The binder covers a strongly basic surface of Mini-ribonuclease 3 from Ferroacidibacillus organovorans, where helices rich in arginine and lysine flank a long loop. It is a helical minibinder of 88 residues. All structures and binding outcomes here are computed, not measured.

Target sequence: MMSEQEAFAVAPLALAYLGDAVWELAVRESLIAKGERQPNQLHQQALGYVKAVNQADRIRRMSERLTEREMSIFKRGRNAKSHSMPKSARMADYRHSTGLEALLGYLYLTGDQARMEELLRMLLAEPE

Starting binder: NKSMSEDEVLRMLEEVADNIKDEDKLFEEMAKILLKSGLSDKQVLNVLAKFIFGADDGEDPEEVIAEFEGSDDLKFFMALMKAVKKAR

Predicted complex (target, then binder):
């Protein structure tokens, strides 16, 4: 585990690289917990969570729940300079998706499991 | 006749970005939308800060844009602002 200072110093795109895997794992775990057991259905349903627009919508809905440190990490990921953006999606959604992934990568590196679980619960909750 | 709202223009930009893969065509369509919108330069700035840079409600759009100095996204933004301003 890294200290908060060490993890905060990690480049935002490196945090997002890690957070992409964290998000994928959380999505798959959530689907299995909800009762889906068929591998092809797990794959199909997981595809509906990993799109940038869905990640962006989820972080936007709960952004006020972030601490000052967490919001700072999210913004560093959102504002990170990137070499390319996918042409098929809105730029803002990809930036927010990257911010969410950077935040998850940060929390994973610090080992704050309780906060990670709390945030993932809010992020995976379905809108009404 | 009347100017569109910032939200209407934002939705139009989102729609063309979803449907147009060619960057030059996307630039052209975005510029057309902005010119036809009747939005002021400040309103165009607000819309593009949200669309390109992901500014949220309650953030100062100029402060968000400043974070992107030297980026390709800032170059794209500046080109759009220039195209709209020049055509007016």
């Amino acid at each position: 585990m890294m200290s908060e200072q060490e993890a905060f110093a990690v480049a935002p795109l490196a945090l997002a690289y890690l957070g992409d895997a964290v998000w994928e794992l959380a999505v798959r775990e959530s689907l299995i917990a909800k009762g889906e057991r068929q591998p092809n259905q797990l794959h199909q349903q997981a595809l509906g969570y990993v799109k940038a627009v869905n990640q962006a919508d989820r972080i936007r809905r709960m952004s006020e729940r972030l601490t000052e440190r967490e919001m700072s990490i999210f913004k560093r990921g959102r504002n990170a300079k990137s070499h390319s953006m996918p042409k098929s999606a809105r730029m803002a959604d990809y930036r927010h998706s990257t911010g969410l992934e950077a935040l998850l990568g940060y929390l994973y590196l610090t080992g704050d499991q309780a906060r990670m679980e709390e945030l993932l619960r809010m992020l995976l909750a379905e809108p009404e | 006749n009347k100017s569109m709202s910032e939200d209407e223009v934002l939705r139009m930009l989102e729609e063309v970005a979803d449907n147009i893969k060619d960057e030059d065509k996307l630039f052209e369509e975005m510029a057309k939308i902005l010119l036809k919108s009747g939005l002021s330069d400040k309103q165009v700035l607000n819309v593009l800060a949200k669309f390109i840079f992901g500014a949220d409600d309650g953030e100062d759009p100029e402060e968000v844009i400043a974070e992107f100095e030297g980026s390709d996204d800032l170059k794209f933004f500046m080109a759009l602002m220039k195209a709209v301003k020049k055509a007016r």

In the starting model, binder acids pair with target bases: E14 with R90, E23 with K87, D56 with R78, E59 with K75 and R78, and D73 with R95. In the binder's third helix, F51 makes a main-chain hydrogen bond with target A92, and I52 rests against target M91. Every substitution is made in the binder, on the best design so far, called the incumbent.

## Variant 1: K50F, E59R

K50, in helix 3, only grazes target A92, while loop residue E59 forms salt bridges with target K75 and R78. The predicted effect of K50F and E59R on affinity is detrimental, and the starting design stays.

The variant cannot be placed reliably on the target. An arginine facing basic residues is a likely source of repulsion, though K50F may also contribute.

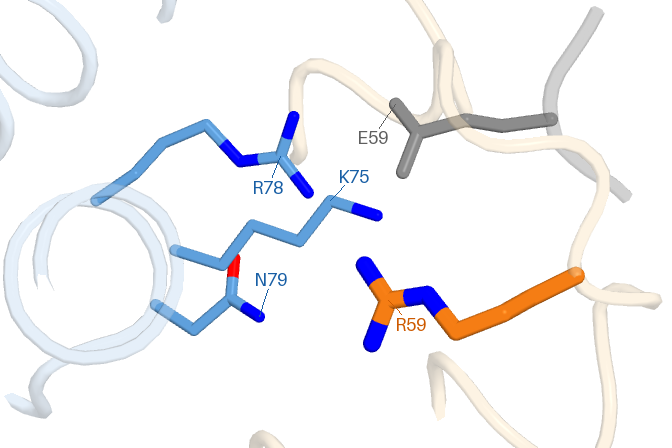
E59R overlaid on the earlier pose near target K75, R78 and N79, with the old side chain gray, the new one orange and target residues blue. Here and below, any dashes link polar atoms that lie close in one sampled model; the text counts only contacts that most of the models share.

## Variant 2: D18N

D18, in helix 1, lies just within reach of target R90. Grafting D18N onto the incumbent is predicted to loosen its grip, so it is dropped.

No dependable pose emerges. Asparagine has about the shape of aspartate without the charge, which suggests that attraction to the arginine matters even where contact is light.

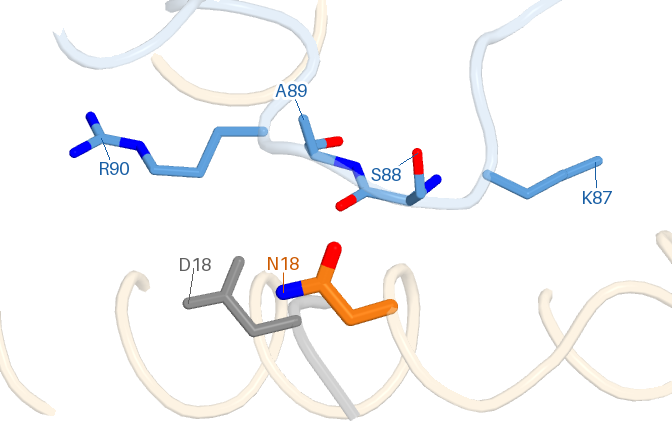
D18N beside target K87, S88, A89 and R90.

## Variant 3: S71T

Loop residue S71 leans against target K81. With S71T entered, the binder is expected to bind about as before, and the incumbent is kept.

The pose is uncertain. Threonine preserves the hydroxyl and adds only a methyl group, which may be too small a change to matter here.

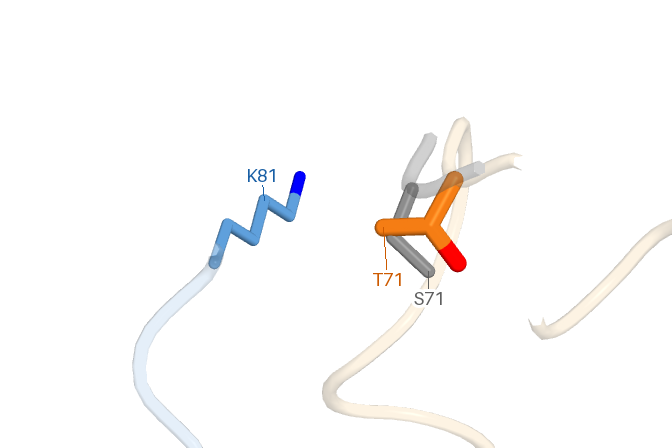
S71T beside target K81.

## Variant 4: D56L

D56, in the loop after helix 3, forms a salt bridge with target R78 and a hydrogen bond with target H96. Relative to the incumbent, D56L is predicted to bind far better, and it is carried forward.

L56 settles against target M71. Nearby, binder F51 gains contact with target M91, the binder G54 backbone hydrogen-bonds to target H96, and binder E59 lies along target K75. Leucine probably covers nonpolar surface without the cost of stripping water from a carboxylate, which may let its neighbors seat more closely.

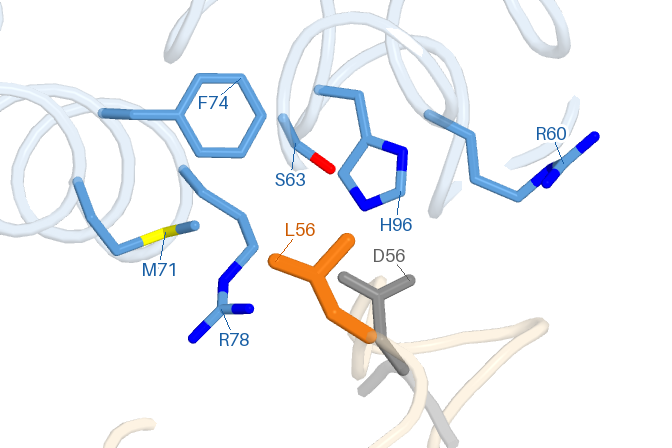
D56L among target R60, S63, M71, F74, R78 and H96.

## Variant 5: D73L

In the new incumbent, D73 of helix 5 pairs with target K87 and R95. When D73L is applied, contact with the target should weaken, so aspartate stays.

L73 meets target M91 and binder A17 reaches target A89, but binder E23 comes away from target K87. The added nonpolar contact apparently does not repay the lost salt bridges.

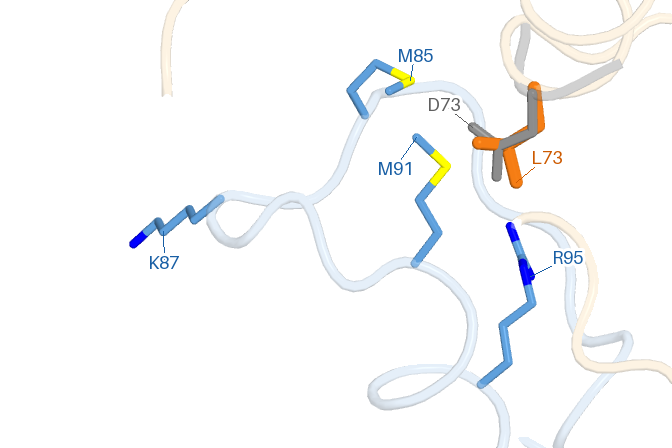
D73L near target M85, K87, M91 and R95.

## Variant 6: D18E, D73M

D18 now forms a salt bridge with target R90, as D73 does with target K87 and R95. The computed effect of D18E and D73M on affinity is strongly detrimental, and neither is kept.

There is no trustworthy pose to inspect. Methionine removes a charge and glutamate may overreach its partner, but their shares cannot be separated.

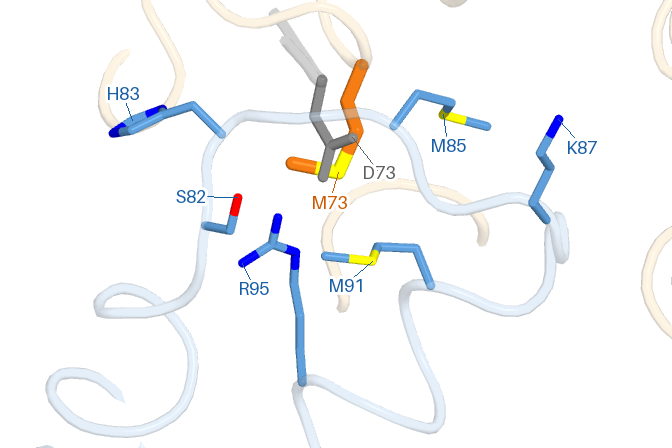
D73M near target M85, K87, M91 and R95.

## Variant 7: I20Q, K21R

In the loop after helix 1, I20 brushes target S88 and K21 rests against it. Grafting I20Q and K21R onto the incumbent greatly loosens its predicted grip, and both are discarded.

The variant finds no clear placement, so contacts offer no explanation. One possibility is that the nonpolar isoleucine helps hold the binder's own loop in shape.

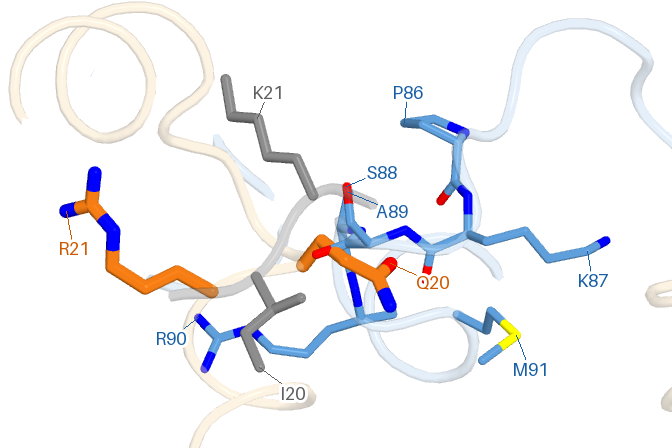
I20Q and K21R overlaid on the earlier pose, beside target P86 through M91.

## Variant 8: A17S, I52V, L56V

A17, in helix 1, skims target S88 and R90. I52 lies against target M91 and bonds through its backbone to target R95, while L56 covers target M71. With A17S, I52V and L56V entered, the binder is expected to bind much less readily, and the incumbent stands.

V52 keeps the isoleucine's contacts, and S17 still skims target R90. V56 leaves target M71 and only grazes R78 and H96, while binder D73 loses its bridge to target K87. Valine may be too short at position 56, although it is not tested alone.

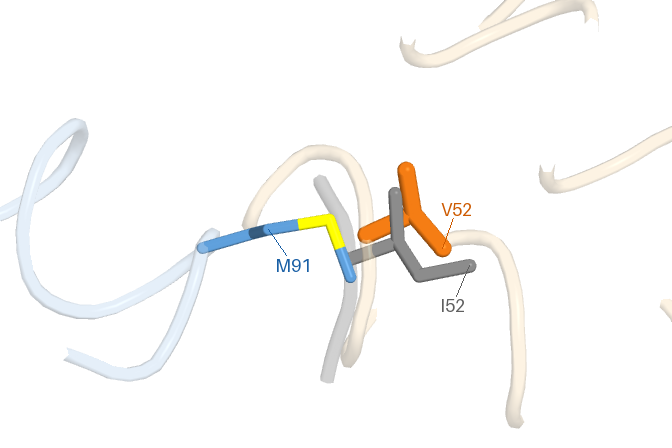
I52V beside target M91.

## Variant 9: F53L, E59Y

F53, in helix 3, lightly contacts target R78 and R95, and E59 pairs with target K75 and R78. Relative to the incumbent, F53L with E59Y is predicted to bind far worse and is set aside.

No reliable pose results. As in variant 1, losing the acid at 59 is a plausible cause, though shrinking F53 could also disturb the binder's core.

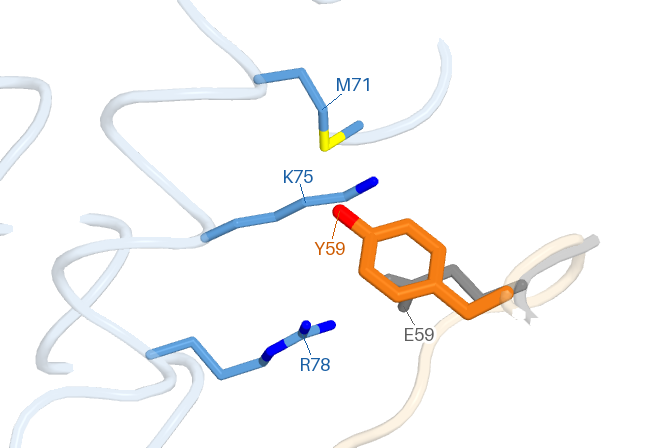
E59Y overlaid on the earlier pose, near target M71, K75 and R78.

## Variant 10: A17G

A17 sits at the fringe of target S88 and R90. When A17G is applied, contact with the target should weaken, so alanine is retained.

G17 just reaches target A89, and binder F51 loses its contact with target M91. Glycine favors helices much less than alanine does, so a less stable helix 1 is a reasonable inference.

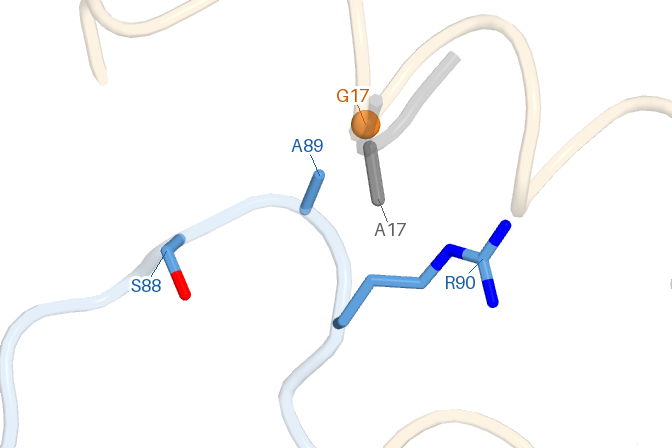
A17G beside target S88, A89 and R90.

## Variant 11: E14I, E23Q, L26M

E14, in helix 1, lies along target R90, and E23 and L26, in helix 2, both meet target K87. The expected effect of E14I, E23Q and L26M on affinity is detrimental, and none is adopted.

I14 and Q23 hold no lasting contact, and M26 shifts to target A89. Binder D73 gains contact with target M91 as binder F51 loses it, and the backbone hydrogen bonds from F51 and I52 to target A92 and R95 disappear. Together, the substitutions seem to unseat helix 3.

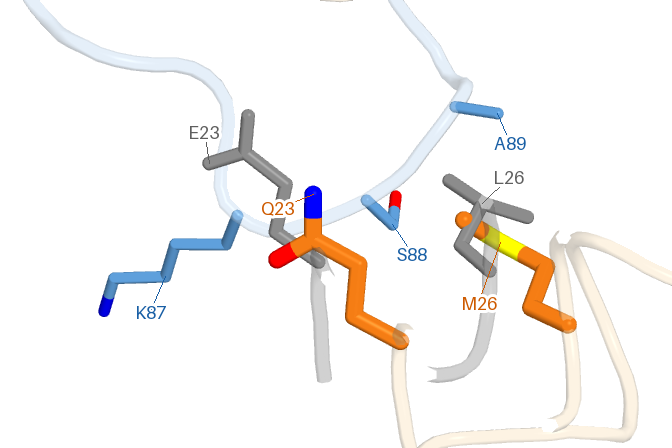
L26M and E23Q near target K87, S88 and A89.

## Variant 12: E14Q, S71W

E14 rests on target R90, while S71 has no steady partner in this incumbent. Grafting on E14Q and S71W loosens the modelled grip, and the pair is dropped.

Q14 still contacts target R90, and W71 finds no partner. Binder E69 gains a main-chain hydrogen bond with target N79, but binder E67 and E59 lose their close fit against target N79 and K75, respectively. Either the missing charge or a loop displaced by tryptophan could be responsible.

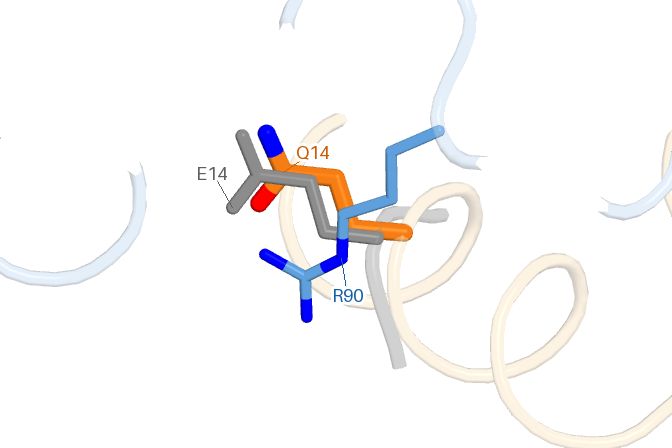
E14Q beside target R90.

## Variant 13: K2P, D73P

K2, in the N-terminal tail, makes no persistent target contact, and D73 bridges target K87 and R95. With K2P and D73P entered, the binder is predicted to bind more readily, and this variant becomes the incumbent.

P2 stays off the interface, while P73 nestles against target S84 and M85. Binder F76 also reaches M85 and binder L56 adds target S63, although binder E23 leaves target K87. Proline's compact, rigid ring may fit the target loop well enough to repay the lost salt bridges, as leucine apparently does not. A contribution from K2P cannot be excluded.

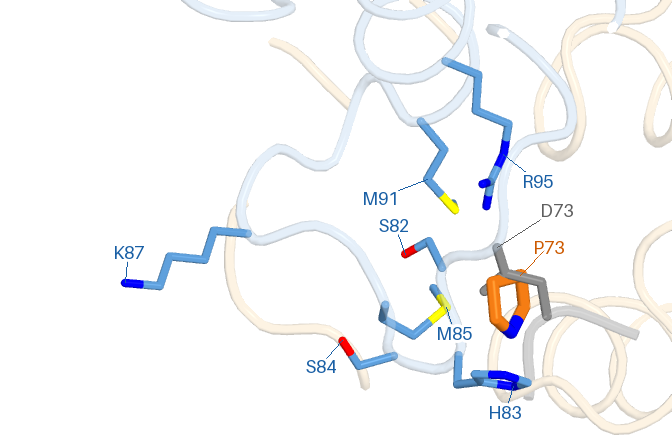
D73P among target S82 through M85, K87, M91 and R95.

## Variant 14: E14D, D18Q, A55L

E14 contacts target R90, including through a backbone hydrogen bond, and D18 forms a salt bridge with the same arginine. Loop residue A55 brushes target R78. Relative to the incumbent, the combination of E14D, D18Q and A55L is computed to bind far worse and is not kept.

D14 now forms a salt bridge with target R90, Q18 moves to target A89, and L55 remains marginal. Binder F76 loses target M91. Removing the charge at 18 may be costly, as variant 2 suggests, even with another acid engaging the arginine.

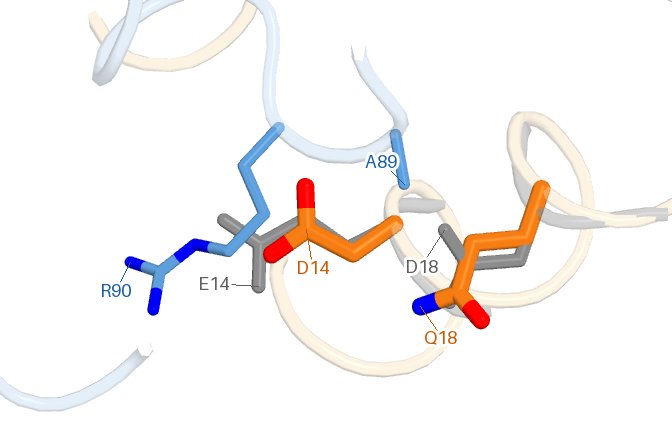
E14D and D18Q near target A89 and R90, with the old binder overlaid on the new pose.

## Variant 15: L10P, D18E, F76L

L10, in helix 1, grazes target R60, and D18 pairs with target R90. F76, in helix 5, spans target M85 and M91. When L10P, D18E and F76L are applied, contact with the target should weaken sharply, so the incumbent holds.

P10 has no steady partner, E18 only skims target V53 and R90, and L76 hardly reaches target M91. Binder L56 loses target F74, binder P73 loses target M85, and binder E14 approaches the like-charged target D93. A proline within helix 1 probably distorts it, and the longer acid and smaller hydrophobic side chain may add to the loss.

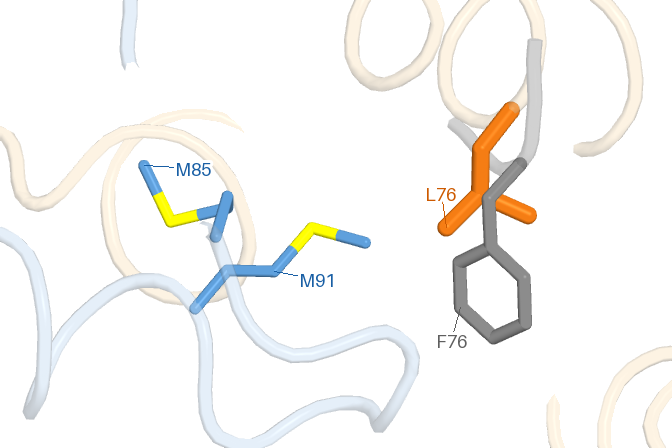
F76L beside target M85 and M91.

## Variant 16: D18S, I52P, F76I

D18 pairs with target R90, I52 engages target M91 and R95, and F76 covers target M85 and M91. The predicted effect of D18S, I52P and F76I on affinity is severely detrimental, and all are discarded.

The bound arrangement is unresolved. The variant gives up an acid and an aromatic ring and puts proline into helix 3, any of which could account for the result.

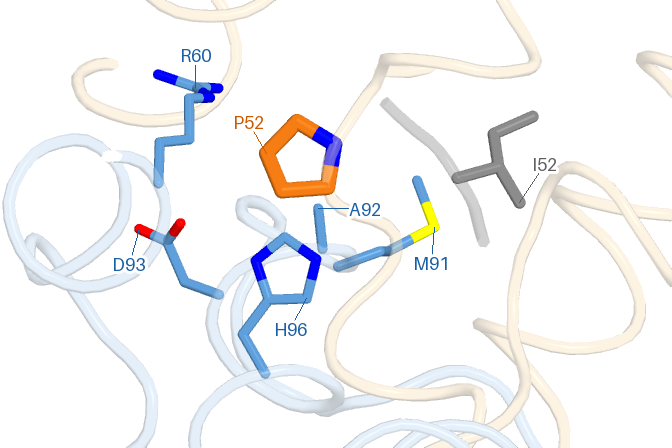
I52P overlaid on the earlier pose, near target R60, M91, A92, D93 and H96.

## Variant 17: E23R, P61A, E67N

E23 now lies against target M85. In helix 4, P61 has no regular target contact and E67 rests on target N79. Grafting E23R, P61A and E67N onto the incumbent is predicted to improve its grip, and all three are carried forward.

R23 keeps target M85 and adds a hydrogen bond to the backbone of target P86. A61 stays off the interface, and N67 retains target N79. Arginine's reach and its ability to donate hydrogen bonds offer the most visible explanation, but no variant isolates it.

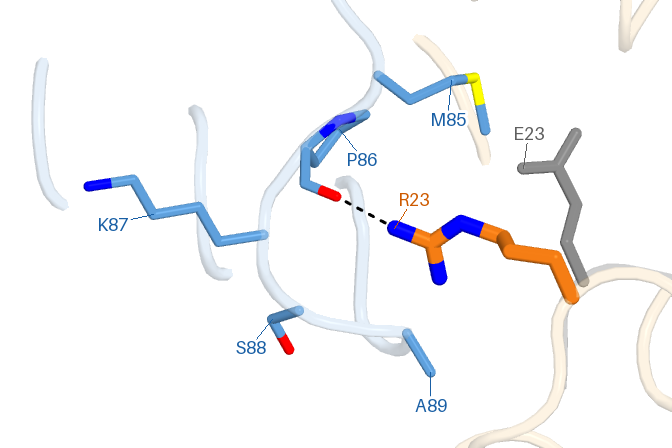
E23R beside target M85 through A89.

## The resulting design

Variant 17 is the best overall and is predicted to bind far better than the start. It carries K2P, E23R, D56L, P61A, E67N and D73P.

Final binder: NPSMSEDEVLRMLEEVADNIKDRDKLFEEMAKILLKSGLSDKQVLNVLAKFIFGALDGEDAEEVIANFEGSDPLKFFMALMKAVKKAR

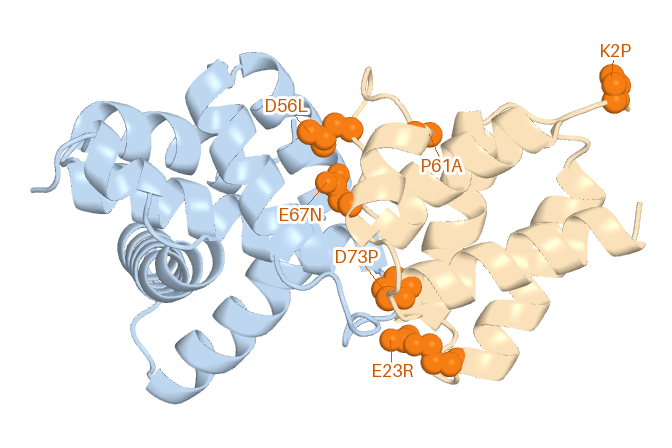
The whole final complex, with the target pale blue, the binder pale orange and side chains that differ from the start as orange spheres.

## What this target wants

Although the site is basic, the predictions favor covering its nonpolar patches, even at the expense of some salt bridges. The clearest case is leucine at binder position 56, against target M71 and F74. With support only from combined substitutions, they also favor proline at 73 against target S84 and M85, phenylalanine at 76 across target M85 and M91, and arginine at 23 reaching the target P86 backbone.

Around these contacts, the models favor acids at binder 14 and 18 for target R90, particularly aspartate at 18, and glutamate at 59 for target K75 and R78. The backbone of binder F51, I52 and G54 supplies hydrogen bonds to target A92, R95, R78 and H96, so that segment's shape appears worth preserving.

The predictions argue against neutralizing or reversing those acids, shrinking the side chains at 56 or 76, and placing glycine or proline within helix 1 or proline within helix 3, though much of this evidence comes from grouped substitutions. Trading a salt bridge for a nonpolar side chain is favored only where the replacement appears to fit the surface it faces.